# A minibinder for an Acidisoma DUF2141 protein

This site on the DUF2141 domain-containing protein from Acidisoma posed a mixed chemical problem. Much of it was made of loops, where leucines, prolines and aromatic rings lay among charged side chains and exposed peptide groups. A binder had to cover the nonpolar surface without leaving the polar groups stranded, away from both water and a partner.

Target sequence: MMLSSKRAAKACFLGLLLAASGGFQAFAAQSGTACDAPGVSPTAPHLLMTVTNIRHSGGNITFTLYGDVPGKFLAHHGSIAIIRVPVTANSVEGCFALSGPGTYAVAIYDDANNNHRFDKTFVGLPAEDYGFSNNPRNLLAPPGFHAVAFPVTAAGAHITMALHPF

Starting binder sequence: METVLEKVKKKLTPEEFEEFKKGVEEEVEEARKKGLKKIIFTFEEPNPPGPPSVEFDASEFEGLSLDEILEKVLQRVFKKYWIGMGDE

Modelled complex:
Amino acid sequence: MMLSSKRAAKACFLGLLLAASGGFQAFAAQSGTACDAPGVSPTAPHLLMTVTNIRHSGGNITFTLYGDVPGKFLAHHGSIAIIRVPVTANSVEGCFALSGPGTYAVAIYDDANNNHRFDKTFVGLPAEDYGFSNNPRNLLAPPGFHAVAFPVTAAGAHITMALHPF
Amino acid sequence: METVLEKVKKKLTPEEFEEFKKGVEEEVEEARKKGLKKIIFTFEEPNPPGPPSVEFDASEFEGLSLDEILEKVLQRVFKKYWIGMGDE
Repeated sequence: MMLSSKRAAKACFLGLLLAASGGFQAFAAQSGTACDAPGVSPTAPHLLMTVTNIRHSGGNITFTLYGDVPGKFLAHHGSIAIIRVPVTANSVEGCFALSGPGTYAVAIYDDANNNHRFDKTFVGLPAEDYGFSNNPRNLLAPPGFHAVAFPVTAAGAHITMALHPF
Repeated sequence: METVLEKVKKKLTPEEFEEFKKGVEEEVEEARKKGLKKIIFTFEEPNPPGPPSVEFDASEFEGLSLDEILEKVLQRVFKKYWIGMGDE
């Protein structure tokens, strides 16, 4: 006999969220690359990213770019670009040159051992400091796409993200 | 060797933590009372795409204290929702 129970166990953080639904501004697939990559158009929108609260020396900050496809956010092979910036200070900057205006999201992590992976403990918790665009609050799960999504115009954008441990 | 439960307790107010514990305890007690084979925990989060949830066979809780149940529940949530983050 198979029976199930569905009830919410609440860890309640109440926030008023007025999220705009994600919409496409572009008809072609979104892409990005490092701003210093060969062949970057001078007119490509630039997404400048400042990362703060870096707590160790060495390693790199890995920036993972996502387009306006909510189902791909944080998914395996879901990113549209990745750059890594060596840690040289308690703050670093990264830059994506984007295929065009639109809605994007960014996840960052502190790749302290340069293994090009977001390390987790054997129970699945983040073992490295991390952050997201819009600096959302979360507890039991990573934030949803709509909490981290932000618009980029033809003029580009500049965002600031703080790293934190789990 | 700080447990997942201890990490979560530090992030919550005492009132939030007691609400979390009570919710899990009530779901397990209801399942035992009704002879349910499956238990689904659904949690509220500040920034959902939807409420996170995890499923257990009720037998997975046999012989466990409440603290052991809470630890098992949290580990499954974190493994379900964090395992793919940052994967390339």

All structures and outcomes here were computed, with each predicted complex judged at its interface, and none was measured. Each variant was built on and compared with the parent sequence, meaning the best design up to that point. Substitutions always refer to the binder.

## The central loop and the C-terminal tail

Owing to leucine in place of Glu45, the modelled complex weakened. From the binder's central loop, the glutamate had hydrogen-bonded to the backbone of target Leu139 and Leu140. Leucine could not form such bonds, and it lay against target Phe13 in a shifted pose. The new nonpolar contact apparently did not repay the lost polar anchor, and Glu45 stayed.

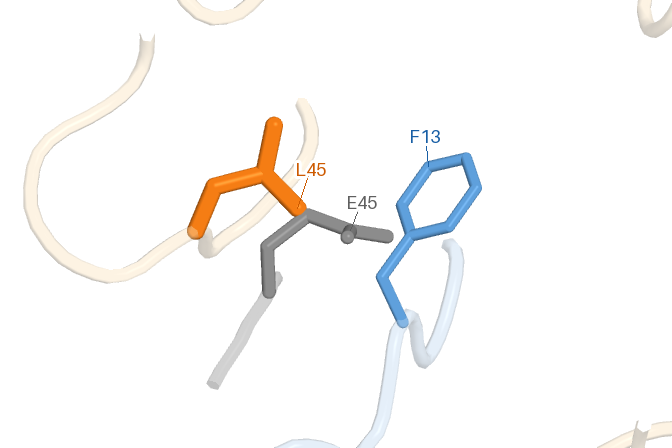
Leucine in place of Glu45 near target Phe13, with the old binder laid onto the new pose; the old side chain is gray, the new one orange and target residues blue. Each close-up shows one of several predicted models, with close polar atoms joined by dashes; only those that persist from model to model count as bonds in the text.

With arginine in place of Met85, predicted affinity for the target increased. This methionine, in the binder's tail, had rested against target Leu74, Phe118, Phe132 and Pro142. As the pose shifted, arginine gave up both phenylalanines, kept Leu74 and Pro142, and added a hydrogen bond to the backbone of target Phe73. Its long stem and polar tip probably suited a spot where nonpolar surface met exposed backbone. Arg85 entered the parent sequence.

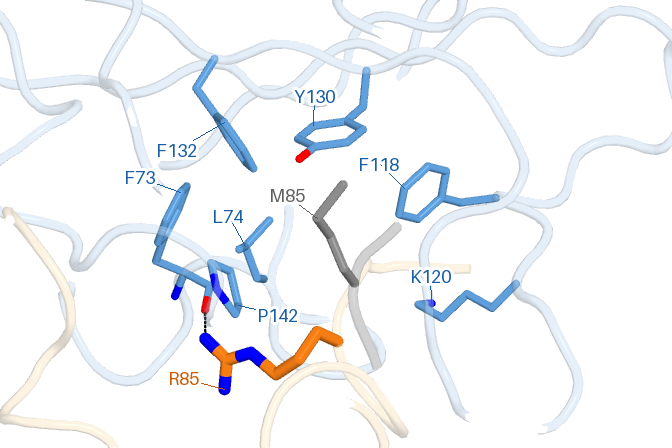
Arginine in place of Met85, with target Phe73, Leu74, Phe118, Lys120, Phe132 and Pro142.

As I read the prediction, methionine in place of Gly86 was a gain for binding. Glycine had offered only a backbone hydrogen bond to target Leu74. Methionine preserved it and, with another shift in pose, settled against target Leu74, Tyr109, Phe118 and Phe132. Its flexible, nonpolar side chain thus covered the phenylalanines that position 85 had vacated, a likely source of the gain. Met86 was carried forward.

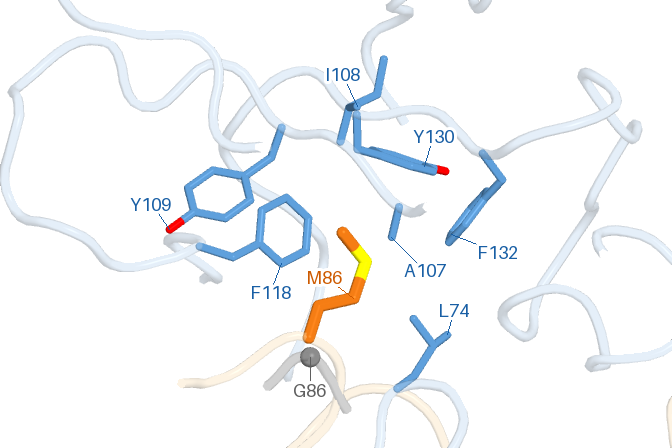
Methionine in place of Gly86, with target Leu74, Tyr109, Phe118 and Phe132.

## The third helix and its surroundings

For leucine in place of Phe41 together with proline in place of Phe78, predicted binding was far lower. No reliable pose emerged. Phe41, in a binder strand, had only grazed target Leu3, whereas Phe78, in the third helix, had covered target Gly124, Leu125, Pro126, Leu140 and Phe166. Proline removed that ring and may have distorted the helix, though the strand substitution could also have contributed. Both phenylalanines were retained.

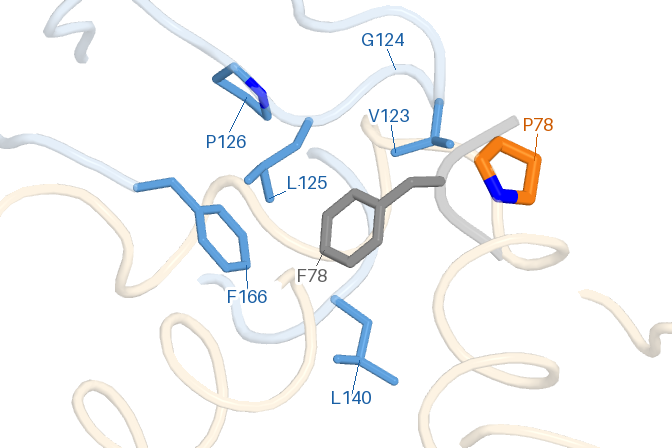
Proline in place of Phe78, laid onto the parent's pose, with target Gly124, Leu125, Pro126, Leu140 and Phe166.

Owing to leucine in place of Trp82, the computed complex weakened sharply. Again the binder could not be placed with confidence. The tryptophan had reached from the third helix to target Phe118, Lys120, Gly124, Pro126, Tyr130, Ala141 and Pro142, and had hydrogen-bonded to the backbone of target Leu140. Leucine was nonpolar too, but presumably too small, and its side chain had no hydrogen-bond donor. Trp82 remained.

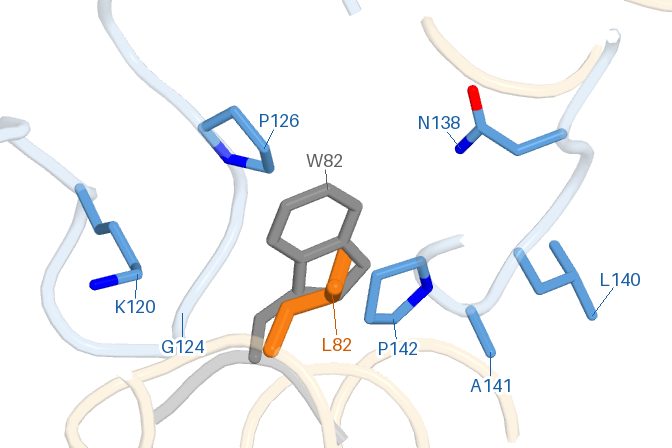
Leucine in place of Trp82, laid onto the parent's pose, with target Lys120, Gly124, Pro126, Leu140, Ala141 and Pro142.

With valine in place of Gln75, predicted affinity was maintained. Both side chains leaned from the third helix onto target Val123, which suggested that the glutamine amide contributed little there. The parent sequence was unchanged.

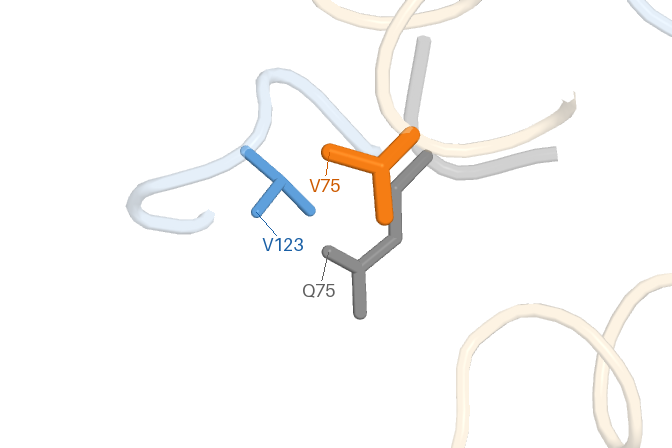
Valine in place of Gln75, beside target Val123.

As I read the model, lysine in place of Thr13 with arginine in place of Tyr81 was a large loss for binding. Loop position 13 only brushed target Arg137 in either form, and helix position 81 met target Ala141 in both. The pose shifted, however, and binder Glu45 lost its hydrogen bond to the backbone of target Leu139. Added positive charge near Arg137 or the missing aromatic ring might have been responsible, but the contacts did not settle which. Neither substitution was kept.

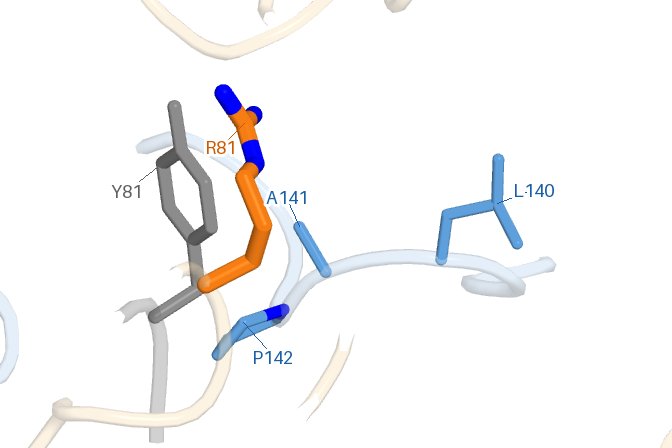
Arginine in place of Tyr81, with target Leu140, Ala141 and Pro142.

## Around the rim of the interface

For lysine in place of Glu27 with tyrosine in place of Glu44, predicted binding was steady. In the second helix, position 27 lost its contact with target Leu3. In the central loop, position 44 went from grazing target Met1 to lying against target Leu139. These changes may have offset each other or simply mattered little, and the pair was not adopted.

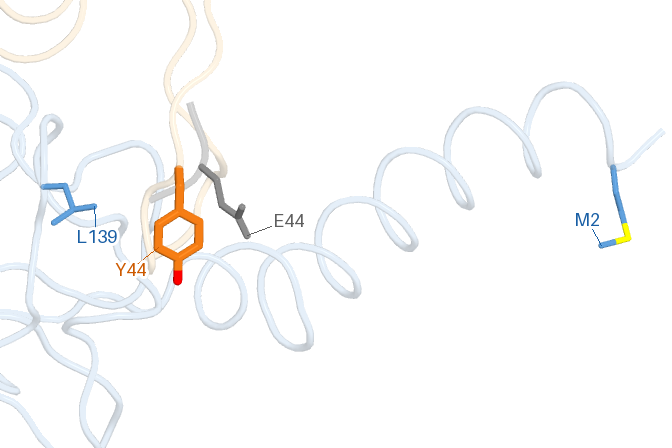
Tyrosine in place of Glu44, with target Met2 and Leu139.

Owing to serine in place of Glu19 and leucine in place of Asp87, the modelled complex weakened greatly. Position 19, in the second helix, had no lasting target contact in either form. In the tail, leucine traded the aspartate's salt bridge with target Lys120 for contacts with target Leu74, Ala107, Tyr109 and Phe118. Binder Phe78 and Trp82 also lost some of their packing. The tail may have gained burial at the expense of these anchors, although a cost from serine in the helix could not be excluded. The parent sequence stood.

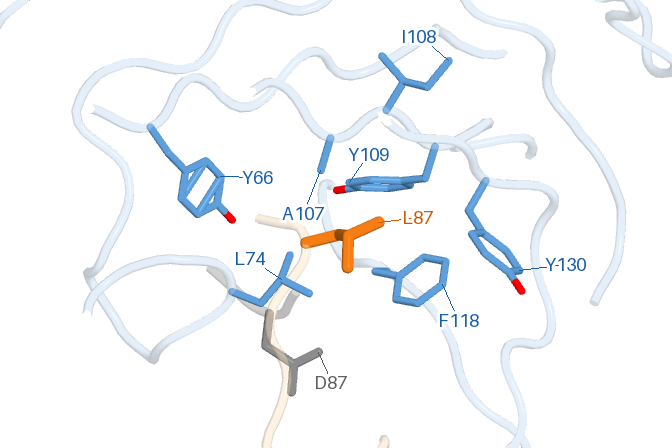
Leucine in place of Asp87, with the old binder laid onto the new pose, among target Leu74, Ala107, Tyr109 and Phe118.

With alanine in place of Pro48 and glycine in place of Gln75, predicted affinity increased. The loop proline had only skimmed target His146, and alanine lightly touched target Pro142, Pro143, Gly144 and His146. Glycine gave up most of the contact with target Val123, while binder Asn47 gained one with target Pro136. Removing the proline may have let the loop settle, but the contacts were a thin explanation and neither substitution was tested alone. Both joined the parent sequence.

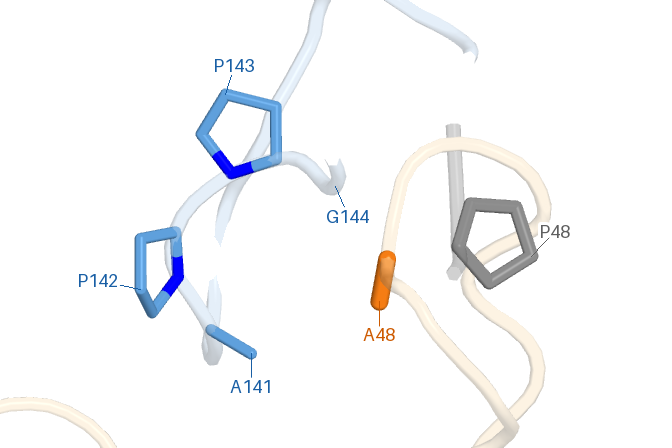
Alanine in place of Pro48, along target Ala141, Pro142, Pro143 and Gly144.

## The first helix and the binder's loops

To my eye, tyrosine in place of Lys7 with glutamate in place of Gly84 was a large predicted loss for binding. In the first helix, position 7 moved from target Leu125 to target Leu139 and Phe166, and binder Val8 and Lys11 lost touch with Phe166. In the tail, glutamate pressed against target Lys120, which glycine had only brushed, but formed no salt bridge. The ring may have displaced its neighbours, or the tail may have needed glycine's flexibility. Both substitutions were dropped.

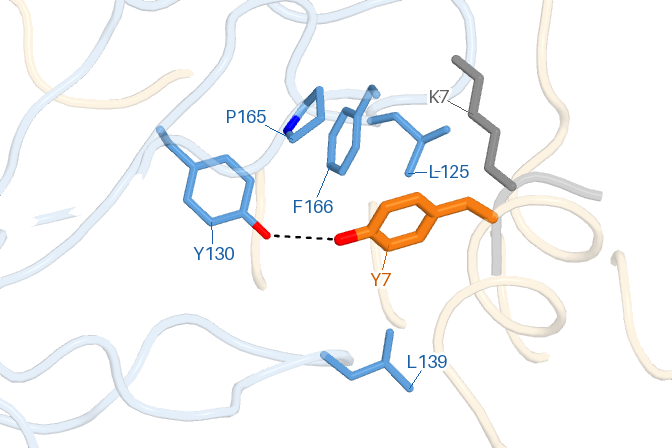
Tyrosine in place of Lys7, with target Leu125, Leu139 and Phe166.

For asparagine in place of Lys11, computed binding was steady. This first-helix position kept its backbone hydrogen bond to target Arg137 and its contact with target Phe166, but the shorter side chain no longer rested on target Leu139. The lysine's charge seemed dispensable, yet with no clear gain the parent sequence stayed as it was.

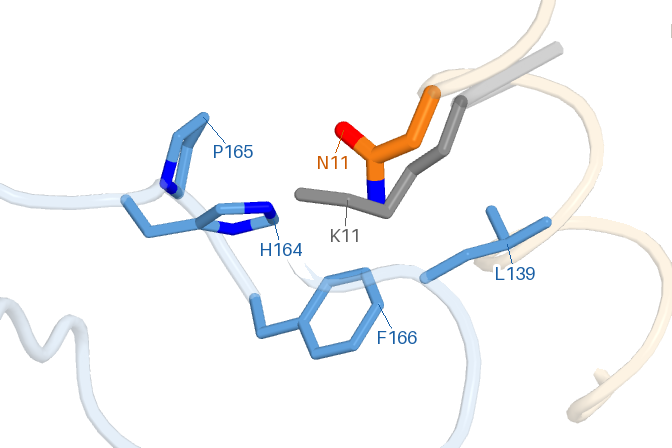
Asparagine in place of Lys11, with target Leu139, Pro165 and Phe166.

Owing to asparagine in place of Lys11 combined with aspartate in place of Glu45, the predicted complex strengthened. Like glutamate, aspartate hydrogen-bonded to the backbone of target Leu139, Leu140 and Ala141. Asn11 now also bonded to the backbone of target Asn138 and Leu139, which it had not done alone. The shorter acid may have drawn that loop within the amide's reach. Since asparagine alone had been neutral, the gain appeared to need Asp45, either by itself or in partnership. Both were carried forward.

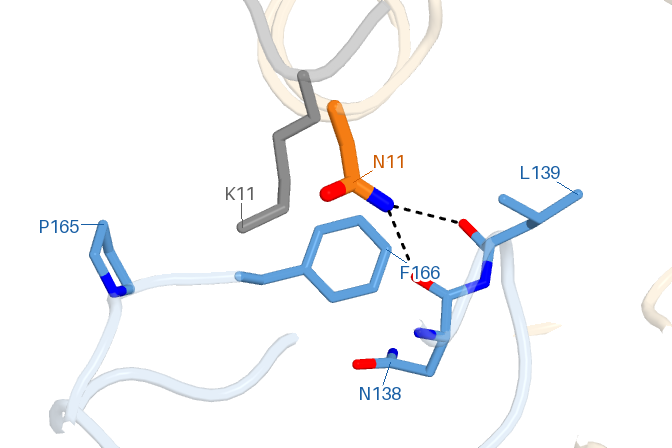
Asparagine in place of Lys11, with target Asn138, Leu139 and Phe166.

With serine in place of Pro46, predicted affinity decreased. Proline had scarcely touched target Leu139 and His146, and serine gained a backbone hydrogen bond to His146. However, the adjacent binder Asp45 lost its bonds to the backbone of target Leu139 and Leu140. The rigid proline had probably helped to aim that carboxylate, and it was retained.

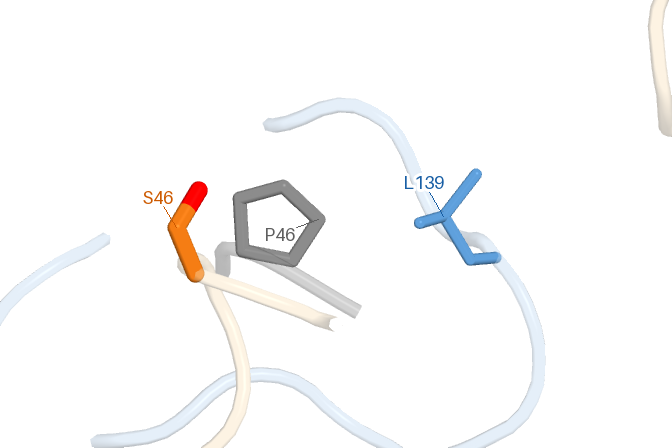
Serine in place of Pro46, near target Leu139.

As I read the prediction, glutamine in place of Pro49 with leucine in place of Arg85 was a loss for binding. Glutamine kept the loop's contact with target Gly144 and added a hydrogen bond to the backbone of target Phe145. Leucine still touched target Leu74 but lost the bond to the backbone of target Phe73. That fitted the earlier advantage of arginine over methionine, although a looser loop could also have been costly. Neither substitution was kept.

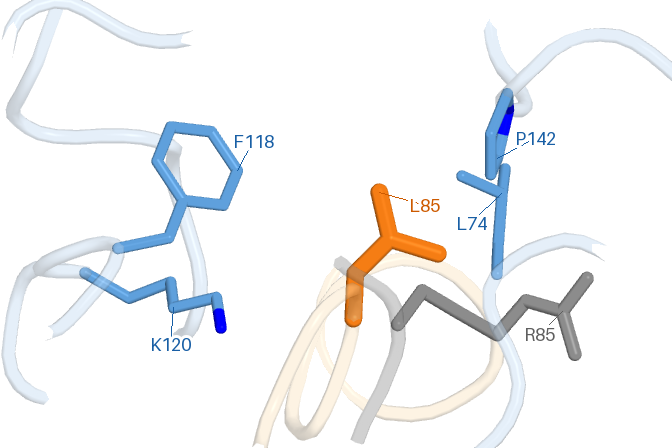
Leucine in place of Arg85, with the old binder laid onto the new pose, among target Leu74, Phe118, Lys120 and Pro142.

For isoleucine in place of Glu16 with aspartate in place of Pro52, predicted binding was far lower. The variant yielded no trustworthy pose. Glu16, in the second helix, had formed a salt bridge with target Arg137 that isoleucine could not replace. Pro52 had only grazed target Ala141 but may have shaped the binder's loop. The two effects could not be separated, and the parent sequence was kept.

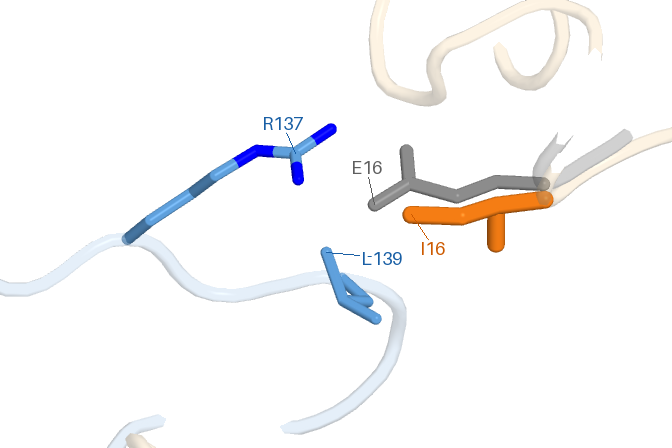
Isoleucine in place of Glu16, laid onto the parent's pose, with target Arg137 and Leu139.

## The whole interface

The best design carried Asn11, Asp45, Ala48, Gly75, Arg85 and Met86. It was predicted to bind far better than the starting binder, with a confidently modelled interface.

Final binder sequence: METVLEKVKKNLTPEEFEEFKKGVEEEVEEARKKGLKKIIFTFEDPNAPGPPSVEFDASEFEGLSLDEILEKVLGRVFKKYWIGRMDE

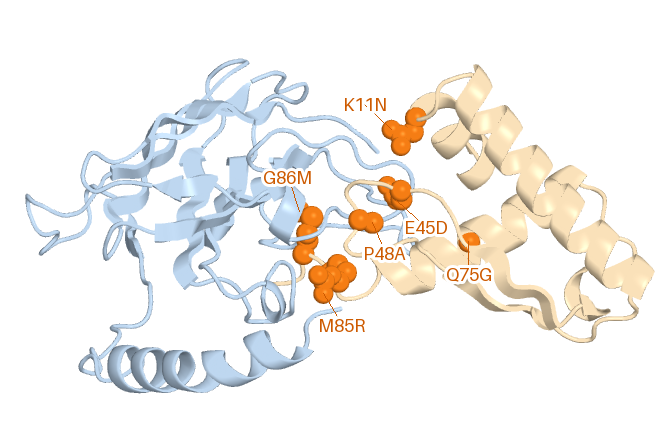
The whole final complex, with the target pale blue, the binder pale orange and the side chains that differ from the start as orange spheres.

The predictions favored a large aromatic anchor at binder position 82, where tryptophan both filled space and bonded to the backbone of target Leu140. Binder Phe78 covered the adjoining nonpolar surface, though it was never changed alone. In the tail, they favored arginine at 85 reaching the backbone of target Phe73, and methionine at 86 covering target Tyr109, Phe118 and Phe132.

Along the backbone from target Asn138 to Ala141, the models preferred short polar side chains, with binder Asp45 and Asn11 together and Pro46 alongside the acid. Position 75 tolerated valine and, in company with Ala48, glycine.

The predictions argued against shrinking binder Trp82, loosening the loop at Pro46 or trading the acid at 45 for a nonpolar group. Less certainly, because the evidence came from paired substitutions, they favored keeping the binder's Lys7, Tyr81 and Gly84, along with the salt bridges from binder Glu16 to target Arg137 and from binder Asp87 to target Lys120. Extra nonpolar contact tended to help only when the existing anchors stayed in place.